Designing an antibody Fv against a BIG2 domain-containing protein

Target, the BIG2 domain-containing protein: MPDSIKTLKVGDTYDLNVVVEPSNQSKLLKYTTDQTNIVSINRDGQVTAEAQGIATVKATVGNMSDTITINVEA

Starting heavy and light chains, each numbered sequentially: VH: EVQLVESGGGLVQPGGSLRLSCAASGYTISDYQMHWVRQAPGKGLEWVGYNYLGVDSTNYNEKFKGRFTISSDKSKNTAYLQMNSLRAEDTAVYYCSRDGFGEGLDYWGQGTLVTVSS VL: DIQMTQSPSSLSASVGDRVTITCRASQAISFYLAWYQQKPGKAPKLLIYSVDDLQTGVPSRFSGSGSGTDFTLTISSLQPEDFATYYCQEHSKGLFTFGQGTKVEIK

All the structures and binding effects here are computed, and none has been measured.

1. We begin with heavy N59Q, in CDR-H2, and predicted binding is essentially unchanged. Asparagine only grazes target Asn37, and the longer glutamine does the same. Elsewhere, hydrogen bonds drop out between light Tyr32 and the backbone of target Ile41, and between the backbones of light Lys93 and target Thr36. The starting design remains the current lead.

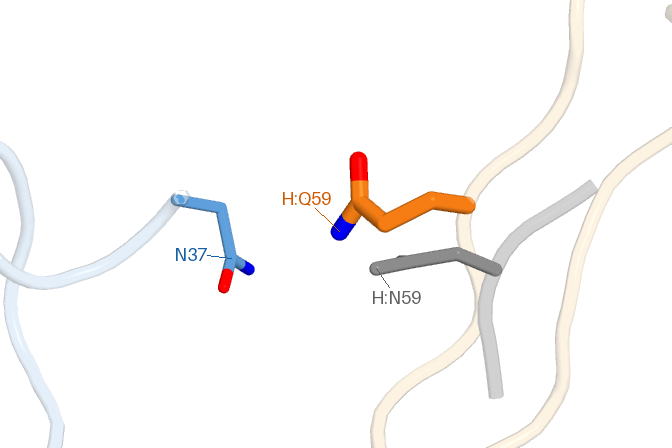
Heavy N59Q beside target Asn37, with the old side chain gray, the new one orange and target residues blue. Only one of the repeated predictions is pictured each time, with dashes for its possible hydrogen bonds; the text counts only contacts that most of the models share.

2. Next is heavy F101Y, in CDR-H3, which performs about as well in silico as the current lead. Phenylalanine lies against target Asp34, Thr56 and Lys58. Tyrosine keeps the Asp34 and Thr56 contacts, lets go of Lys58 and forms a backbone hydrogen bond to target Thr32. Either ring seems to suit this surface, and we keep phenylalanine.

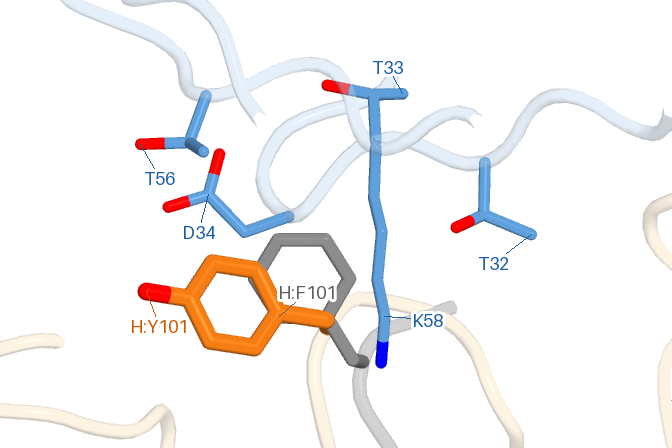
Heavy F101Y with target Thr32, Thr33, Asp34, Thr56 and Lys58.

3. Pairing heavy G102Q in CDR-H3 with light S92G in CDR-L3 gives a poorer predicted binder. In the current lead, heavy Gly102 skims target Thr32 and Thr33, and light Ser92 skims target Thr36. The variant cannot be placed reliably on the target, so we have no new contacts to read and cannot say which edit is responsible. Both are dropped.

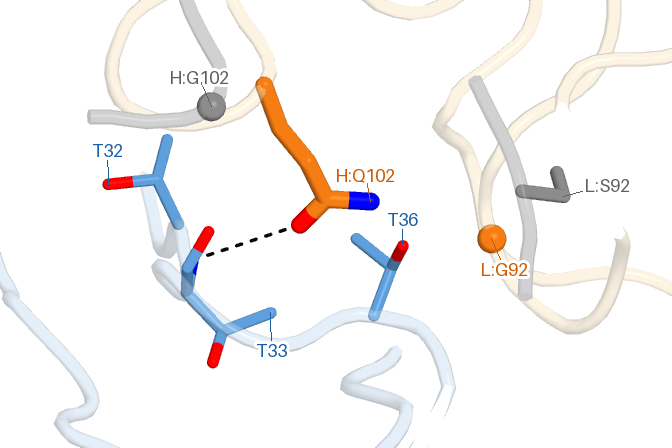
Heavy G102Q and light S92G with target Thr32, Thr33 and Thr36.

4. At the same positions, heavy G102K with light S92I underperforms in silico. Small residues at the target surface give way to a long, charged lysine and a branched isoleucine, and again the binding geometry is uncertain. Perhaps heavy 102 has little room for a long side chain, but light 92 changes both times and could equally be the cause. Neither edit stays.

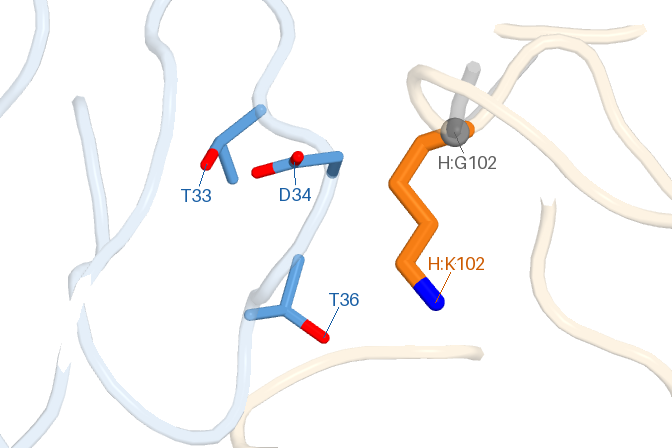
Heavy G102K with target Thr33, Asp34 and Thr36.

5. Now we combine heavy Y50R and heavy V55A, both in CDR-H2, and the prediction hardly moves. Tyr50 only brushes target Asn37, whereas arginine hydrogen-bonds to target Gln35 and Asn37. Alanine, like valine, makes slight contact with Gln35. The hydrogen bond to the target Ile41 backbone also passes from light Tyr32 to light Ser30. New bonds to exposed amides may do little more than replace bonds to water. The current lead stands.

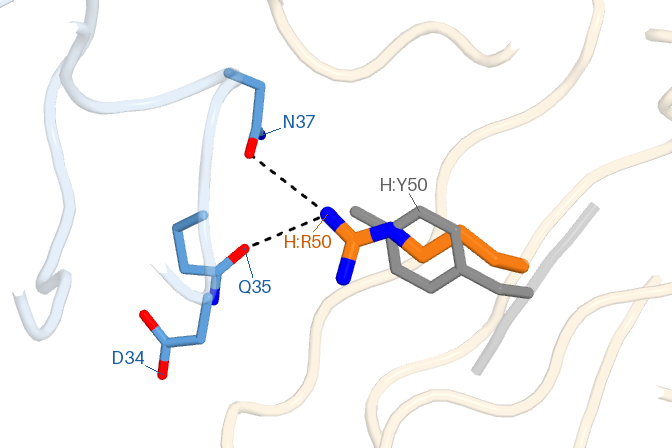
Heavy Y50R with target Asp34, Gln35 and Asn37.

6. With light H91S, in CDR-L3, the design is about as likely to bind, by the model. Both histidine and serine hydrogen-bond to target Thr36 through their own backbone, which may be why the ring can go at no evident cost. Heavy Phe101 also picks up a backbone hydrogen bond to target Thr32. We stay with histidine.

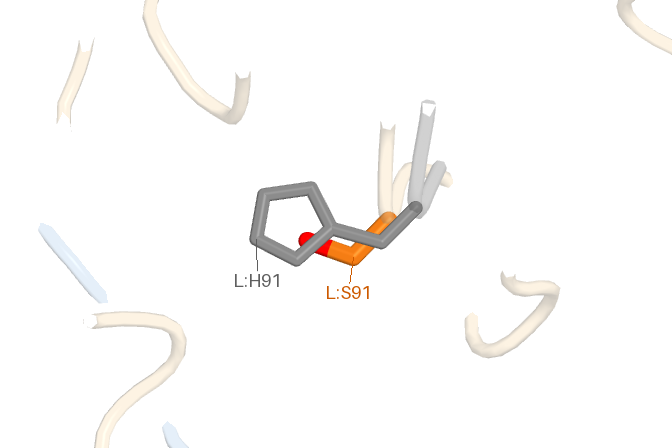
Light H91S, with no target residue close enough to be drawn.

7. Light S50L, in CDR-L2, brings a predicted gain. Serine just reaches target Lys30, while leucine settles against target Thr32. Threonine carries a methyl group, so covering this part of the strand with a nonpolar side chain is a plausible source of the benefit. Light Tyr32 loses its bond to the target Ile41 backbone, and heavy Phe101 gains its bond to target Thr32, though that bond came without benefit in variant 6. This variant becomes the current lead.

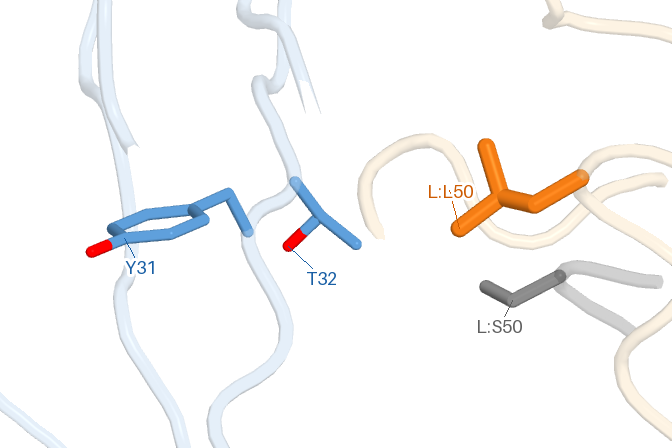
Light S50L with target Tyr31 and Thr32.

8. On that background, light K93Q, in CDR-L3, is neutral in silico. Lysine holds target Thr36 by a backbone-to-backbone hydrogen bond. Glutamine keeps it and adds further bonding to Thr36 from its own backbone, while light Tyr32 bonds to the backbone of target Thr33. The positive charge appears dispensable, but removing it brings no advantage, so lysine stays.

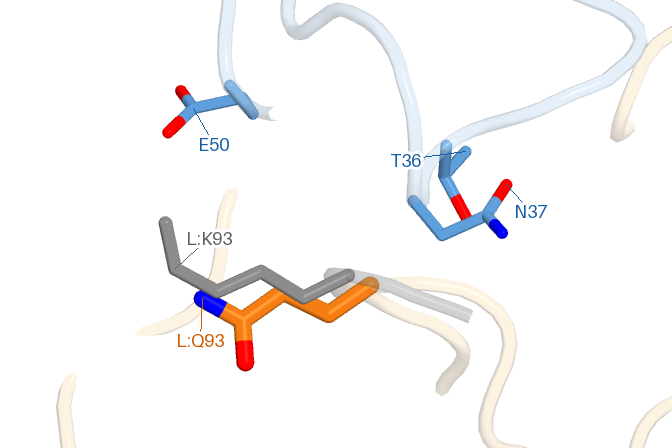
Light K93Q with target Thr36, Asn37 and Glu50.

9. Heavy Y50F in CDR-H2, together with heavy G102D in CDR-H3, is less likely to bind, by the model. Phenylalanine loses the faint contact that tyrosine has with target Asn37. Aspartate retains the backbone-to-backbone hydrogen bond that Gly102 makes with target Thr33 in the current lead, and also presses against target Thr32 and Thr36. Partly burying a carboxylate without a positive partner could be costly, although we cannot separate that from the missing tyrosine hydroxyl. We discard both edits.

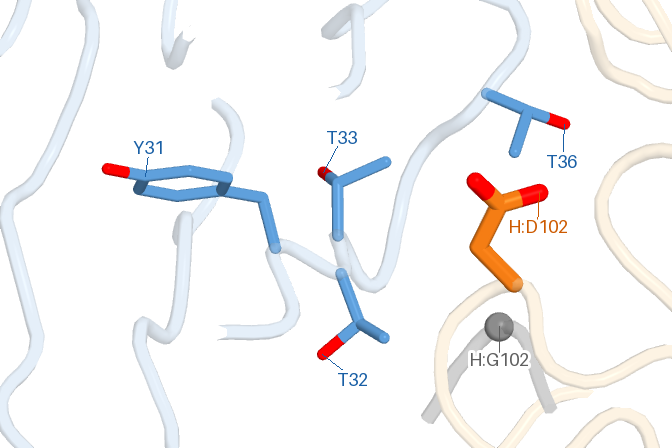
Heavy G102D with target Tyr31, Thr32, Thr33 and Thr36.

10. Back in CDR-L3, light K93R is neither a better nor a poorer predicted binder. The backbone-to-backbone bond with target Thr36 is lost, but arginine still hydrogen-bonds to that residue through its own backbone. Lysine, glutamine and arginine all fare alike, which suggests that the main chain does the work here. The current lead is unchanged.

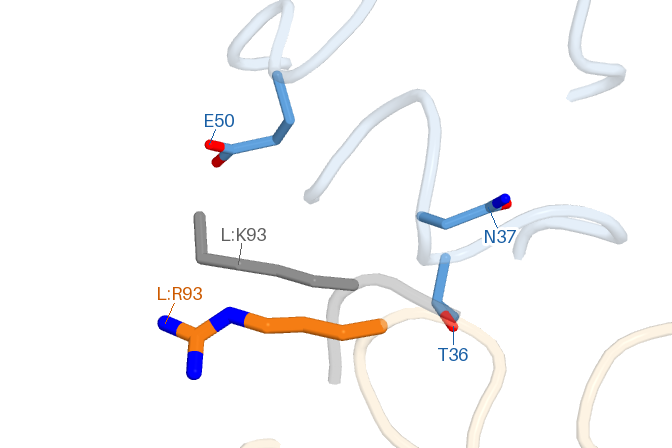
Light K93R with target Thr36, Asn37 and Glu50.

11. Light F31Y, in CDR-L1, outperforms the current lead in silico. Phenylalanine rests on target Ile41 and Asn42. Tyrosine lies instead against target Lys30, Tyr31 and Arg43, and hydrogen-bonds to the backbone of target Tyr31. Next door, light Ser30 gains a bond to the target Ile41 backbone. The likely explanation is that the hydroxyl anchors the ring to a polar group on the target's strand. We carry this edit forward.

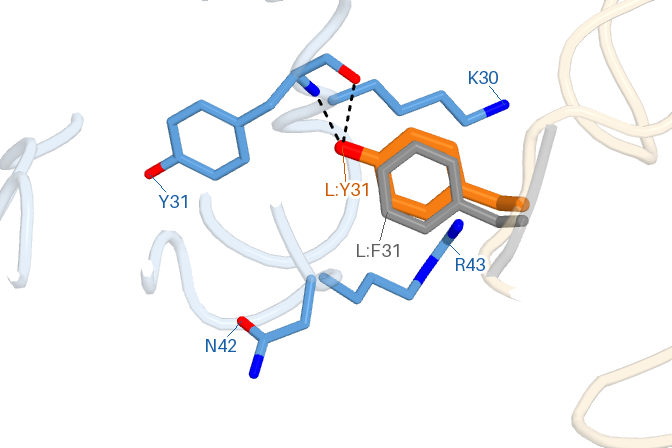
Light F31Y, the old binder laid onto the new pose, with target Lys30, Tyr31, Asn42 and Arg43.

12. Heavy G102T, in CDR-H3, leaves predicted binding about where it is. Glycine now only grazes target Thr33, and threonine makes light contact with target Thr32, Thr33 and Thr36. Light His91 gains a hydrogen bond to Thr36, while light Lys93 loses its backbone-to-backbone bond there. A short, uncharged side chain apparently fits, but the current lead keeps its glycine.

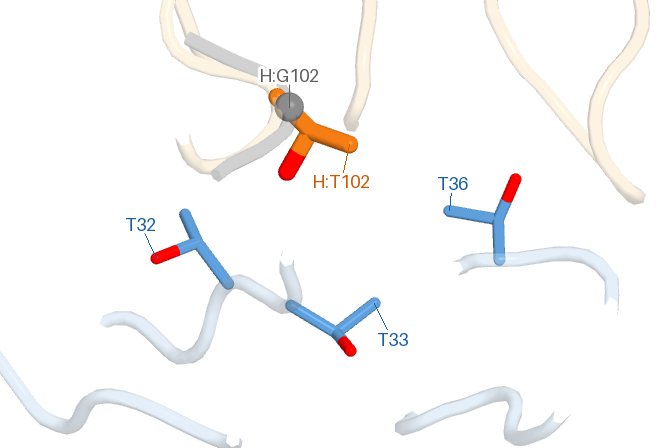
Heavy G102T with target Thr32, Thr33 and Thr36.

13. When heavy G102T is joined by light H91Q, in CDR-L3, we get a better predicted binder. Where glycine only grazes target Thr33, threonine now sits against it and forms a backbone-to-backbone hydrogen bond. Glutamine touches target Thr36 more lightly than histidine does, and heavy Phe101 loses its bond to target Thr32. Since G102T alone is neutral, H91Q makes the difference, at least alongside threonine. Perhaps the flexible glutamine lets CDR-H3 settle more closely. Both edits enter the current lead.

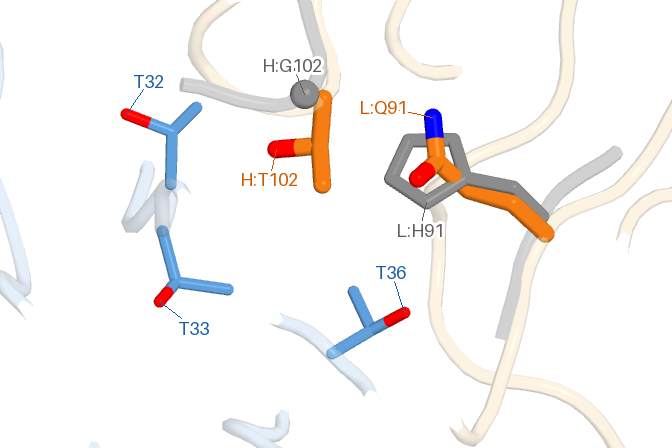
Heavy G102T and light H91Q with target Thr32, Thr33 and Thr36.

14. Heavy G100Y in CDR-H3, with light Y32I in CDR-L1, is more likely to bind, by the model. The edited residues' own contacts do not explain this. Heavy Gly100 skims target Thr33 and Asp34, and its replacement only skims target Lys58. Light Tyr32 lies against target Tyr31 and Thr36 and bonds to the Tyr31 backbone, whereas isoleucine makes no lasting contact. The effect may be indirect: light Asp52 gains a salt bridge to target Arg43, heavy Phe101 regains its bond to target Thr32, and light Tyr31 shifts from target Lys30 toward Asn42. We keep both edits without being able to credit either.

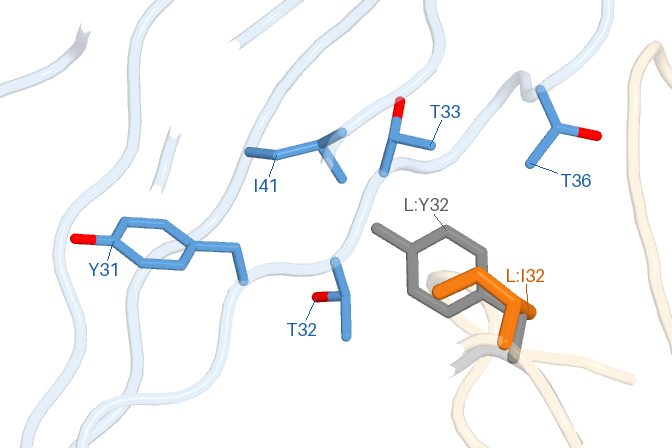
Light Y32I with target Tyr31, Thr32, Thr33, Thr36 and Ile41.

15. Light Y31F, restoring the original CDR-L1 residue, produces a predicted loss. Phenylalanine still lies against target Asn42 and Arg43 and also meets target Tyr31, but it cannot make the hydrogen bond to the Tyr31 backbone. Other links go too: heavy Thr102 to target Thr33, light Ser30 to target Ile41, and light Asp52 to target Arg43. Together with variant 11, this suggests that the hydroxyl steadies the wider interface. Tyrosine stays.

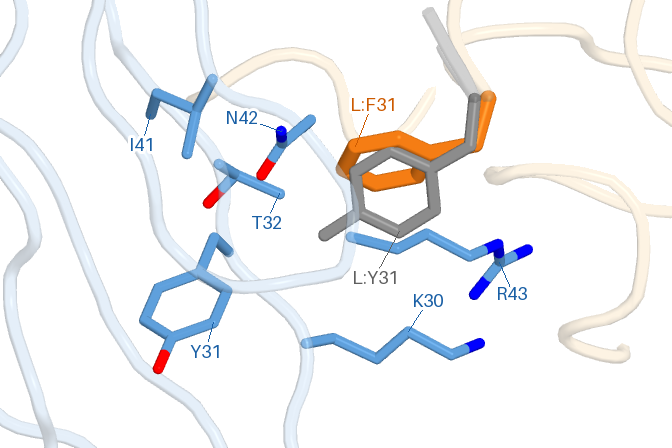
Light Y31F with target Lys30, Tyr31, Thr32, Ile41, Asn42 and Arg43.

The best design overall is variant 14, carrying heavy G100Y and G102T and light F31Y, Y32I, S50L and H91Q. It is a far better predicted binder than the starting design, and its interface is modelled with confidence.

Final sequences: VH: EVQLVESGGGLVQPGGSLRLSCAASGYTISDYQMHWVRQAPGKGLEWVGYNYLGVDSTNYNEKFKGRFTISSDKSKNTAYLQMNSLRAEDTAVYYCSRDYFTEGLDYWGQGTLVTVSS VL: DIQMTQSPSSLSASVGDRVTITCRASQAISYILAWYQQKPGKAPKLLIYLVDDLQTGVPSRFSGSGSGTDFTLTISSLQPEDFATYYCQEQSKGLFTFGQGTKVEIK

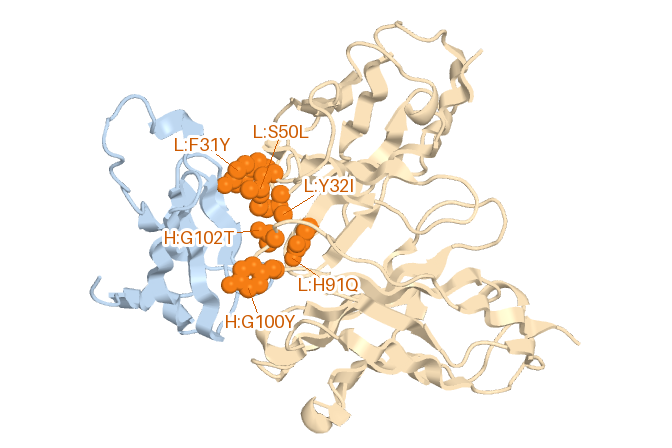
The whole final complex, with the target pale blue, the binder pale orange and side chains that differ from the start as orange spheres.

So what does this target want? The predictions favor a binder that covers the strand from target Lys30 to Thr33 and hydrogen-bonds along the loop that follows. The clearest preferences are tyrosine at light 31, to reach the target Tyr31 backbone, and nonpolar leucine at light 50, against target Lys30 and Thr32. Heavy 101 takes an aromatic ring beside target Asp34 and Thr56. Threonine at heavy 102, against target Thr33, is favored together with glutamine at light 91, which in the final model hydrogen-bonds to target Thr36. Heavy Tyr100 and light Ile32 are likewise supported only as a pair.

Around these, acidic residues meet the target's positive charges: light Asp52 with Lys30 and Arg43, light Asp53 with Lys30, and heavy Glu103 with Lys58. Heavy Gln33 and Tyr52 hydrogen-bond to target Asp34, and light Ser30 to the target Ile41 backbone. None of these binder residues is edited, so their value is inferred from the structure. Light Lys93 and Gly94 hold target Thr36 through their backbones, and the side chain at light 93 seems to matter little.

The predictions argue against removing the light Tyr31 hydroxyl. They also suggest caution with long or charged residues at heavy 102 and with edits at light 92, though those losses all come from paired edits. Extra hydrogen bonds to target Gln35 and Asn37 bring no predicted reward in the variant that makes them.